Scientist: The target is the regulatory protein RecX from Parabacteroides: MKEITEAEMLRKMAAYCAASEHCAEEVRKKIDAAGLPGDAAGRIIARLKEEKFIDEARYAHSFTNDKFRFNKWGRVKVAYELQRKNIPEAFINEALASIDEAEYRATLLDLLRGKLKSTKYKDGRDLYAKLSRFAASRGFEGATTYACLRDLVNSTTDEPDDAALE

The starting nanobody, numbered sequentially rather than by an antibody scheme, is: QVQLVESGGGLVQAGGSLRLSCAASGYTLSSSNGGWYRQAPGKERELVAGITSSGGSTYYADSVKGRFTISRDNAKNTVYLQMNSLKPEDTAVYYCAAVDADNDDDYYWGQGTQVTVSS

Predicted complex (target, then binder):
């Protein structure tokens, strides 16, 4: 069994951070798994931050872009997961603010259109409830979801019993 | 068990075109958002293009918008990236990625295909 030194762990974590963006929480978990003595994790993380291998504002922006653009998460879910990673709230807010509002709304509308195609419903009220729950599960805000659903219902050629809600 | 296999990379002159393919096995792509990432030497991996499971929404990085087109063929369990007007700065390893449209804990990645654009 080879024991890893603090210096060897620093080199491994620098390579880890160079390969892709990581936050301090992710790096700490990797270091803690190795069982280094004392506050080796704290020293390693401080060094990685000083040398810009870790930058939590940069991490928040990268995470937000990836989760919104690829995973199609709404702001609520992005914020929640960044909070769980102990990212400072100011960096979270800056990252979320970088999402273009028109693109955000268009993305949600597209997701709702896709979900509509696979959703069975009894009437307009039932459809609204199911699509609202779906949007919420993806992390989209209620106000934005309401606006998108109103547009979606108004653009259909169907004559649902309860569509007058819009 | 799940495999994403990229193909279509290679060496091409600037201004040329390539079409990348990503075929999935052991996994049904129709339930997943598809995407293409790239990583150039000394740079971080970046999302180049994405497409929703329905195919109704796409994303393109600013550096490729207007030149690259992502598409999917769910019957062939395949995602494509059409790359036109290639530039030397497009040189990178291109990775196919997939994530379940409803459950984001399962990311799948291909092994990558090299695209080299000569001036």
């Amino acid at each position: 069994m080879k024991e890893i030194t603090e210096a060897e762990m620093l080199r491994k974590m620098a390579a880890y951070c160079a390969a892709s963006e990581h936050c301090a929480e992710e790096v700490r978990k990797k270091i803690d798994a190795a069982g280094l003595p004392g506050d080796a994790a704290g020293r390693i993380i401080a060094r990685l931050k000083e040398e810009k291998f870790i930058d939590e504002a940069r991490y928040a922006h990268s995470f937000t872009n990836d989760k919104f653009r690829f995973n199609k998460w709404g702001r609520v879910k992005v914020a929640y997961e960044l909070q769980r990673k102990n990212i400072p709230e100011a960096f979270i807010n800056e990252a979320l603010a970088s999402i273009d509002e028109a693109e955000y709304r268009a993305t949600l509308l597209d997701l709702l259109r896709g979900k509509l195609k696979s959703t069975k419903y009894k009437d307009g009220r039932d459809l609204y409830a199911k699509l609202s729950r779906f949007a919420a599960s993806r992390g989209f805000e209620g106000a934005t979801t309401y606006a998108c659903l109103r547009d979606l219902v108004n653009s259909t050629t169907d004559e649902p019993d309860d569509a007058a809600l819009e | 068990q799940v495999q994403l296999v990229e193909s279509g990379g290679g060496l091409v002159q600037a201004g040329g075109s390539l079409r990348l393919s990503c075929a999935a096995s052991g996994y049904t792509l129709s339930s997943s958002n598809g995407g293409w990432y790239r990583q150039a030497p000394g740079k971080e991996r970046e999302l180049v293009a994405g497409i929703t499971s329905s195919g109704g929404s796409t994303y393109y990085a600013d550096s490729v918008k207007g030149r690259f087109t992502i598409s999917r063929d769910n019957a062939k369990n395949t995602v494509y990236l059409q790359m036109n007007s290639l530039k030397p700065e497009d040189t990178a390893v291109y990775y196919c990625a997939a994530v379940d449209a409803d459950n984001d804990d399962d990311y799948y990645w291909g092994q990558g295909t090299q695209v080299t654009v000569s001036s």

Colleague: All structures and binding effects here are computed with a model, not measured.

Scientist: In the binder's CDR3, D104 hydrogen-bonds to and rests against the target's W73, and forms a salt bridge with its K77. Can you tell me whether D to E at position 104 improves or worsens predicted binding?

Colleague: It worsens it, so the starting sequence remains the working design. The variant has no reliable pose from which to read contacts. Since glutamate keeps the charge but adds a carbon, I infer that side-chain length matters here.

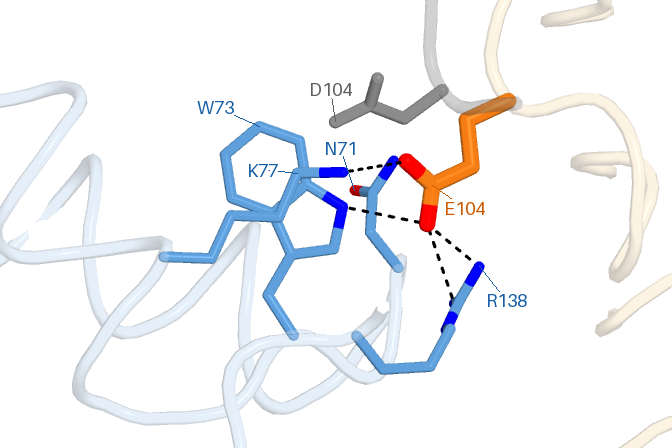
D to E at position 104 is shown with the old side chain in gray, the new one in orange, and target residues N71, W73, K77 and R138 in blue. These views use one predicted model apiece and draw its polar contacts as dashes; the description keeps to bonds found in a majority of the models.

Scientist: The binder's S54, in CDR2, grazes the target's D110, while A97, in CDR3, sits against the target's F70. So if I introduce S to L at position 54 and A to V at position 97, does binding go down?

Colleague: Yes, predicted binding drops sharply, and neither mutation is kept. No convincing complex emerges. Both add bulk, so crowding is plausible, but I can't separate their effects.

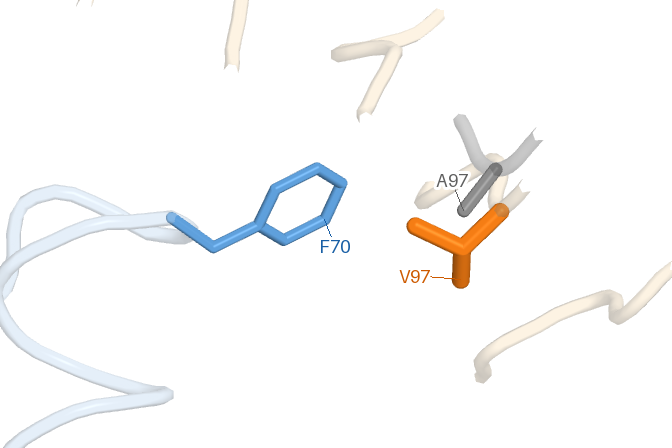
A to V at position 97 is shown beside the target's F70.

Scientist: The binder's neighboring A98 only brushes the target's F70. Assuming the variant with A to Y at position 98 were built, would it beat the working design at binding?

Colleague: Probably not; it is predicted to fall far short. Its placement on the target is uncertain. There may be no room for a large ring at the base of CDR3, though that faint original contact explains little.

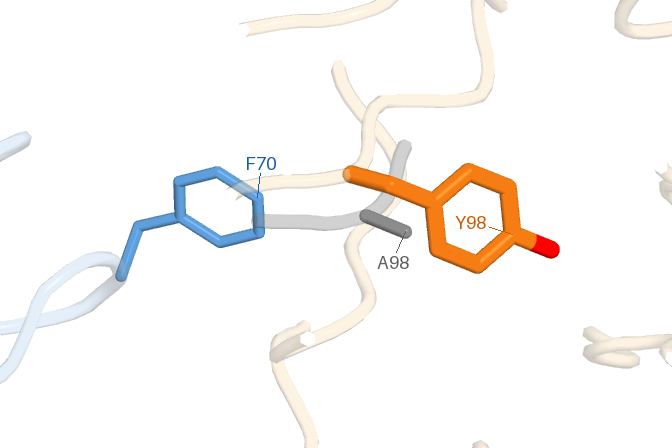
A to Y at position 98 appears with the target's F70.

Scientist: In CDR2, T52 leans on the target's K72, and the binder's D104 still engages the target's W73 and K77. T to L at position 52 with D to S at position 104: keep or toss, binding-wise?

Colleague: Toss; computed binding worsens greatly, with no dependable pose. Serine cannot make aspartate's salt bridge, which could contribute, but the larger leucine might also be responsible.

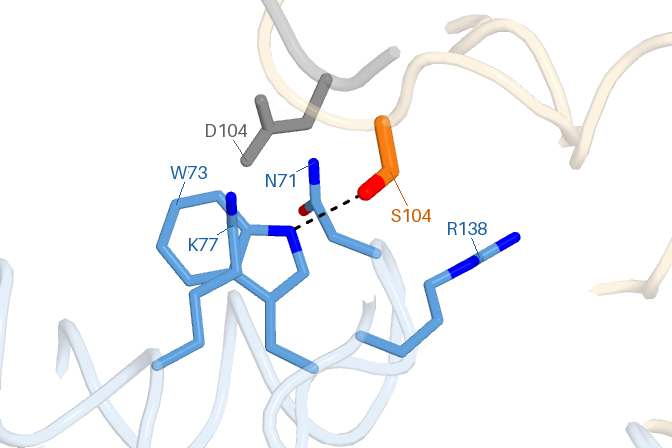
D to S at position 104 is drawn among target residues N71, W73, K77 and R138.

Scientist: In CDR3, Y107 hydrogen-bonds to the target's K67 and N71 and lies against its F70. I'm planning to introduce Y to K at position 107. What happens to binding?

Colleague: Predicted binding increases, and K107 joins the working design. It gives up those hydrogen bonds, forms a salt bridge with the target's D66 and still lies against F70. Lysine probably suits this spot because its hydrocarbon stretch covers the ring while its positive tip reaches the acid.

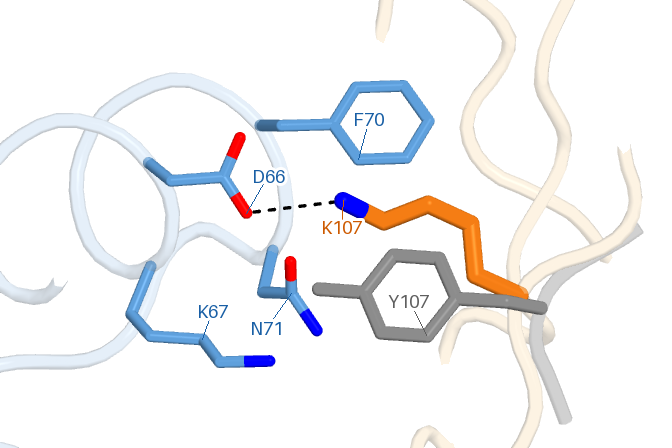
Y to K at position 107 is shown with target residues D66, K67, F70 and N71.

Scientist: The binder's Y59, in CDR2, rests on the target's R69. Can you tell me whether Y to F at position 59 improves or worsens binding?

Colleague: Neither; the prediction looks neutral, so Y59 stays. Phenylalanine rests on R69 too, suggesting that tyrosine's hydroxyl adds little.

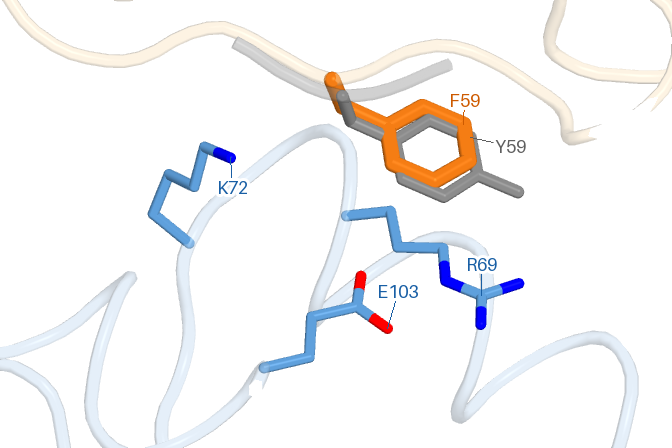
Y to F at position 59 appears beside target residues R69, K72 and E103.

Scientist: Also in CDR2, G56 makes only glancing contact with the target's D110. So if I introduce G to L at position 56, does binding go down?

Colleague: No, it is predicted to go up, and the working design now carries L56 alongside K107. The leucine settles against the target's R113. Arginine has a nonpolar stretch below its charged tip, and leucine probably covers surface there that glycine cannot reach.

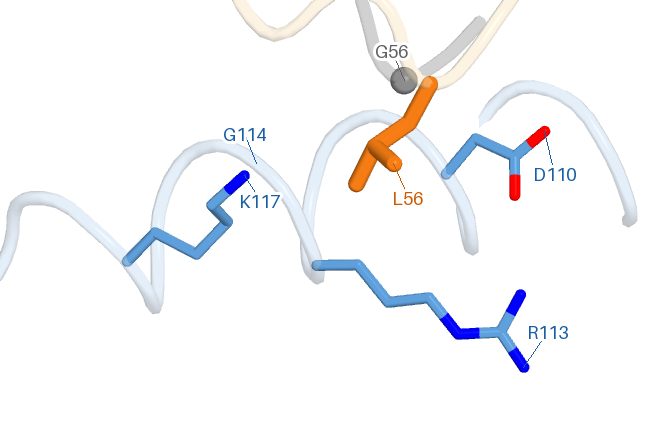
G to L at position 56 is drawn with target residues D110, R113, G114 and K117.

Scientist: Back to the binder's A97, which sits against the target's F70. Assuming the variant with A to Y at position 97 were built, would it beat the working design?

Colleague: Probably not; its expected binding is far weaker, and it finds no trustworthy pose. This mutation stands alone, so it is better evidence that the space beside F70 needs a small residue. The earlier variant containing V97 fits that reading.

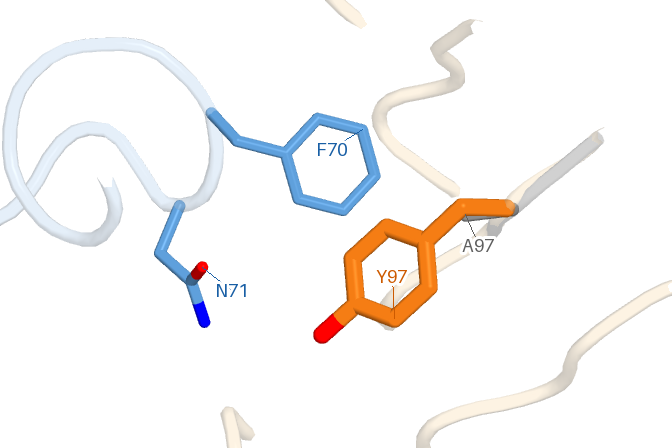
A to Y at position 97 is overlaid on the earlier design's pose, with target residues F70 and N71.

Scientist: The binder's Y59 still rests on the target's R69. Y to A at position 59: keep or toss?

Colleague: Toss; modelled binding is much worse. Alanine still touches R69, so merely having a contact doesn't explain the result. With phenylalanine tolerated, the likely requirement is a broad aromatic face against the arginine.

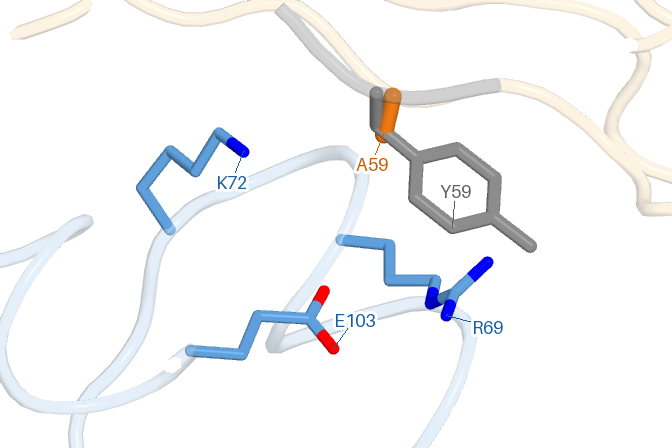
Y to A at position 59 is shown near target residues R69, K72 and E103.

Scientist: In CDR3, D102 skims the target's K115, F134 and R138. The binder's D104 keeps its hydrogen bond and packing with W73, but its salt bridge is now with the target's R138. I'm planning D to V at position 102 plus D to W at position 104. What happens to binding?

Colleague: It decreases steeply in the prediction, and the pose is unresolved, so both aspartates stay. Replacing two acids with hydrophobic residues near an arginine probably sacrifices charge pairing, though neither mutation can be blamed individually.

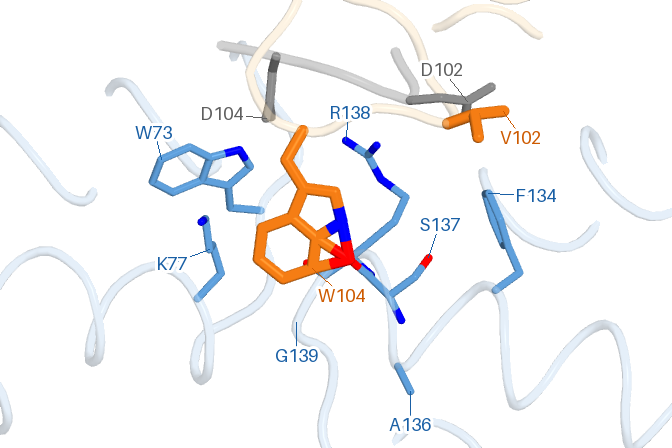
D to V at position 102 and D to W at position 104 appear with target residues including W73, K77, F134 and R138.

Scientist: The binder's S57, in CDR2, lies against the target's D110. Can you tell me whether S to F at position 57 improves or worsens binding?

Colleague: It worsens predicted binding by a wide margin, leaving no clear bound arrangement. A bulky nonpolar ring may fit poorly beside that acid, even though the adjacent binder position accepts leucine.

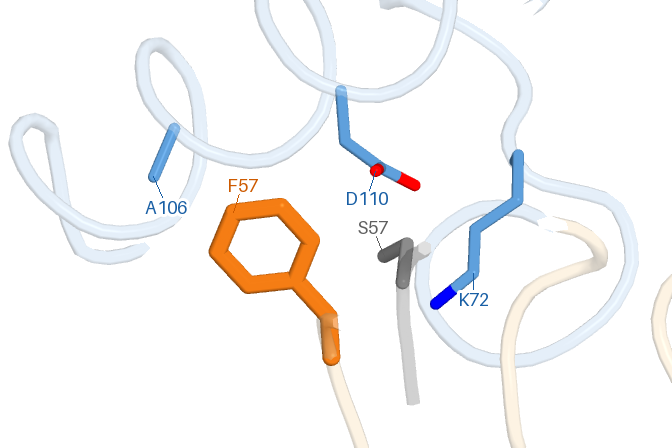
S to F at position 57 is drawn beside target residues K72, A106 and D110.

Scientist: In CDR1, G34 just reaches the target's F70, and the binder's T52 leans on the target's K72. So if I introduce G to L at position 34 and T to S at position 52, does binding go down?

Colleague: No, computed binding goes up, and both enter the working design. L34 still only grazes F70, while S52 lightly touches the target's K72 and L111. The binder's N33 also gains a hydrogen bond to the backbone of the target's N71. The mutated residues' own contacts don't explain the gain. Perhaps the loops settle differently, but I can't credit either mutation alone.

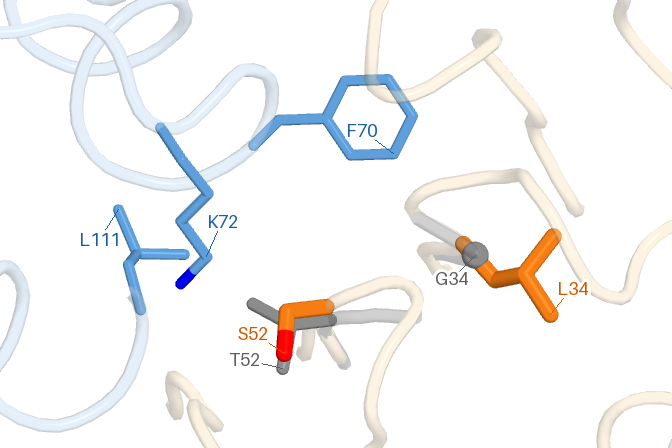
G to L at position 34 and T to S at position 52 are shown with target residues F70, K72 and L111.

Scientist: The binder's S53, in CDR2, has no consistent target contact, and its D102 only brushes the target's R138. Assuming a variant with S to P at position 53 and D to S at position 102 were built, would it beat the working design?

Colleague: Probably not; it falls far short in the prediction and lacks a credible pose. Those sparse contacts don't account for the loss. Proline might distort CDR2, or the aspartate might matter for CDR3's shape or charge.

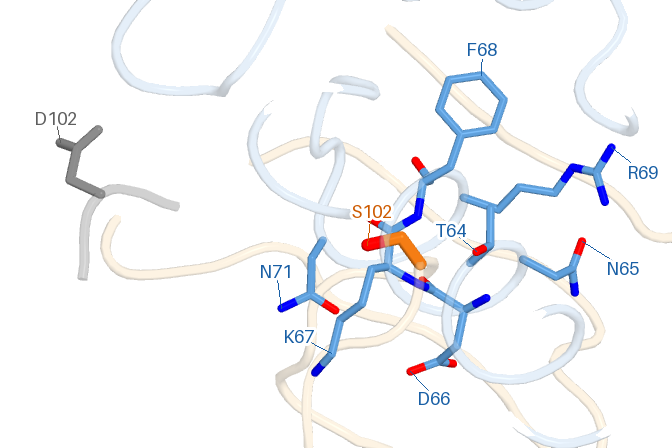
D to S at position 102 is overlaid on the earlier design's pose, with target residues including N65, D66, R69 and N71.

Scientist: In CDR3, D106 makes no lasting contact with the target. D to E at position 106: keep or toss, binding-wise?

Colleague: Either. Predicted binding is about the same, so the working design retains D106. Glutamate finds no steady partner either, which probably explains why its extra length matters little.

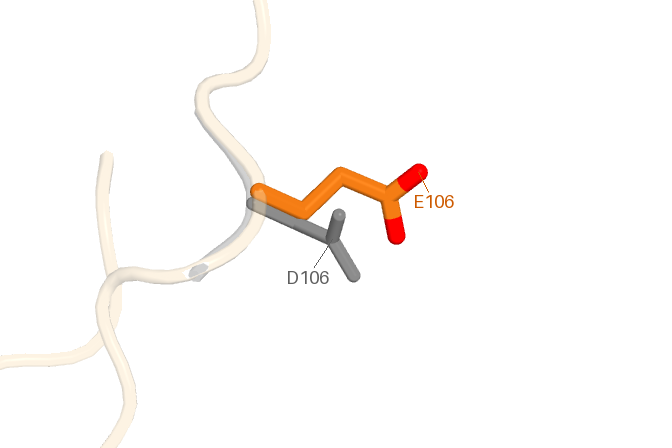
D to E at position 106 is shown with no target residue close enough to draw.

Scientist: The binder's K107 pairs with the target's D66 and lies against its F70. I'm planning to introduce K to A at position 107. What happens to binding?

Colleague: Expected binding decreases greatly, and the variant cannot be placed reliably, so K107 stays. Alanine has neither lysine's charge nor the reach of lysine or tyrosine, so it probably loses both the salt bridge and the packing.

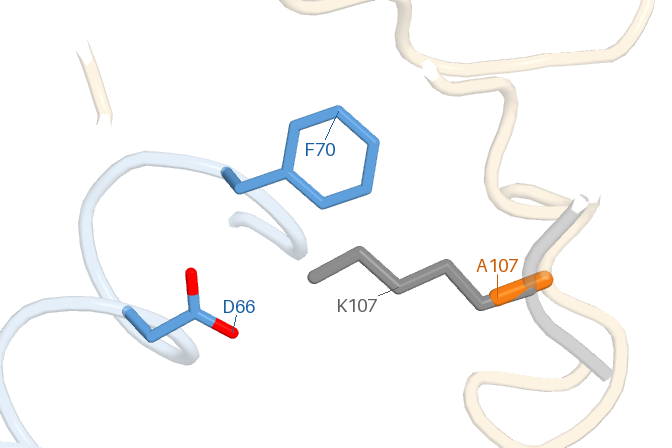
K to A at position 107 is overlaid on the earlier design's pose, beside target residues D66 and F70.

Scientist: Which design comes out best overall?

Colleague: The one combining G to L at position 34, T to S at position 52, G to L at position 56 and Y to K at position 107. It is predicted to bind far better than the start, with a confidently modelled interface: QVQLVESGGGLVQAGGSLRLSCAASGYTLSSSNLGWYRQAPGKERELVAGISSSGLSTYYADSVKGRFTISRDNAKNTVYLQMNSLKPEDTAVYYCAAVDADNDDDKYWGQGTQVTVSS

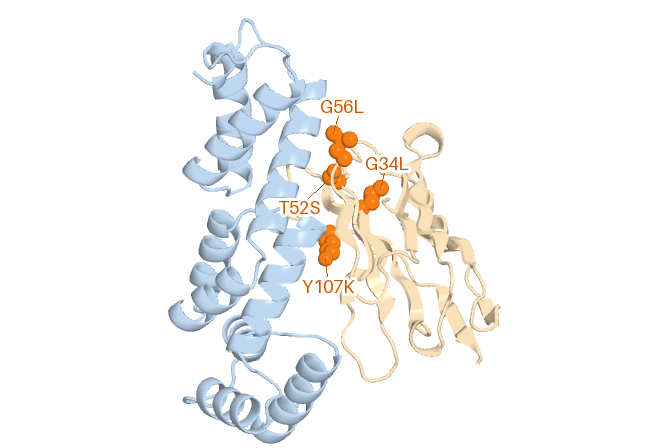
The whole final complex shows the target in pale blue and the binder in pale orange, with side chains that differ from the start as orange spheres.

Scientist: What does this target want from a binder?

Colleague: The predictions favor a snug nonpolar surround for the target's F70, supplied by the binder's framework residues Y37 and L47 and by A97, V99 and K107 in CDR3. Position 97 does best small, and position 107 long and positive, reaching the target's D66, to which Y37 also hydrogen-bonds. In CDR2, they favor an aromatic ring at 59 against the target's R69 and leucine at 56 against its R113. L34 and S52 are supported only as a pair.

Polar contacts complete the modelled interface. The binder's N33 hydrogen-bonds to the target's backbone at F70 and N71, S57 to the target's K72, and the backbone of A101 to its R138. At binder position 104, a short acid is favored, engaging the target's W73 and R138.

The predictions argue against large rings at binder positions 57, 97 and 98, against lengthening the acid at 104, and against trimming 59 or 107 to alanine.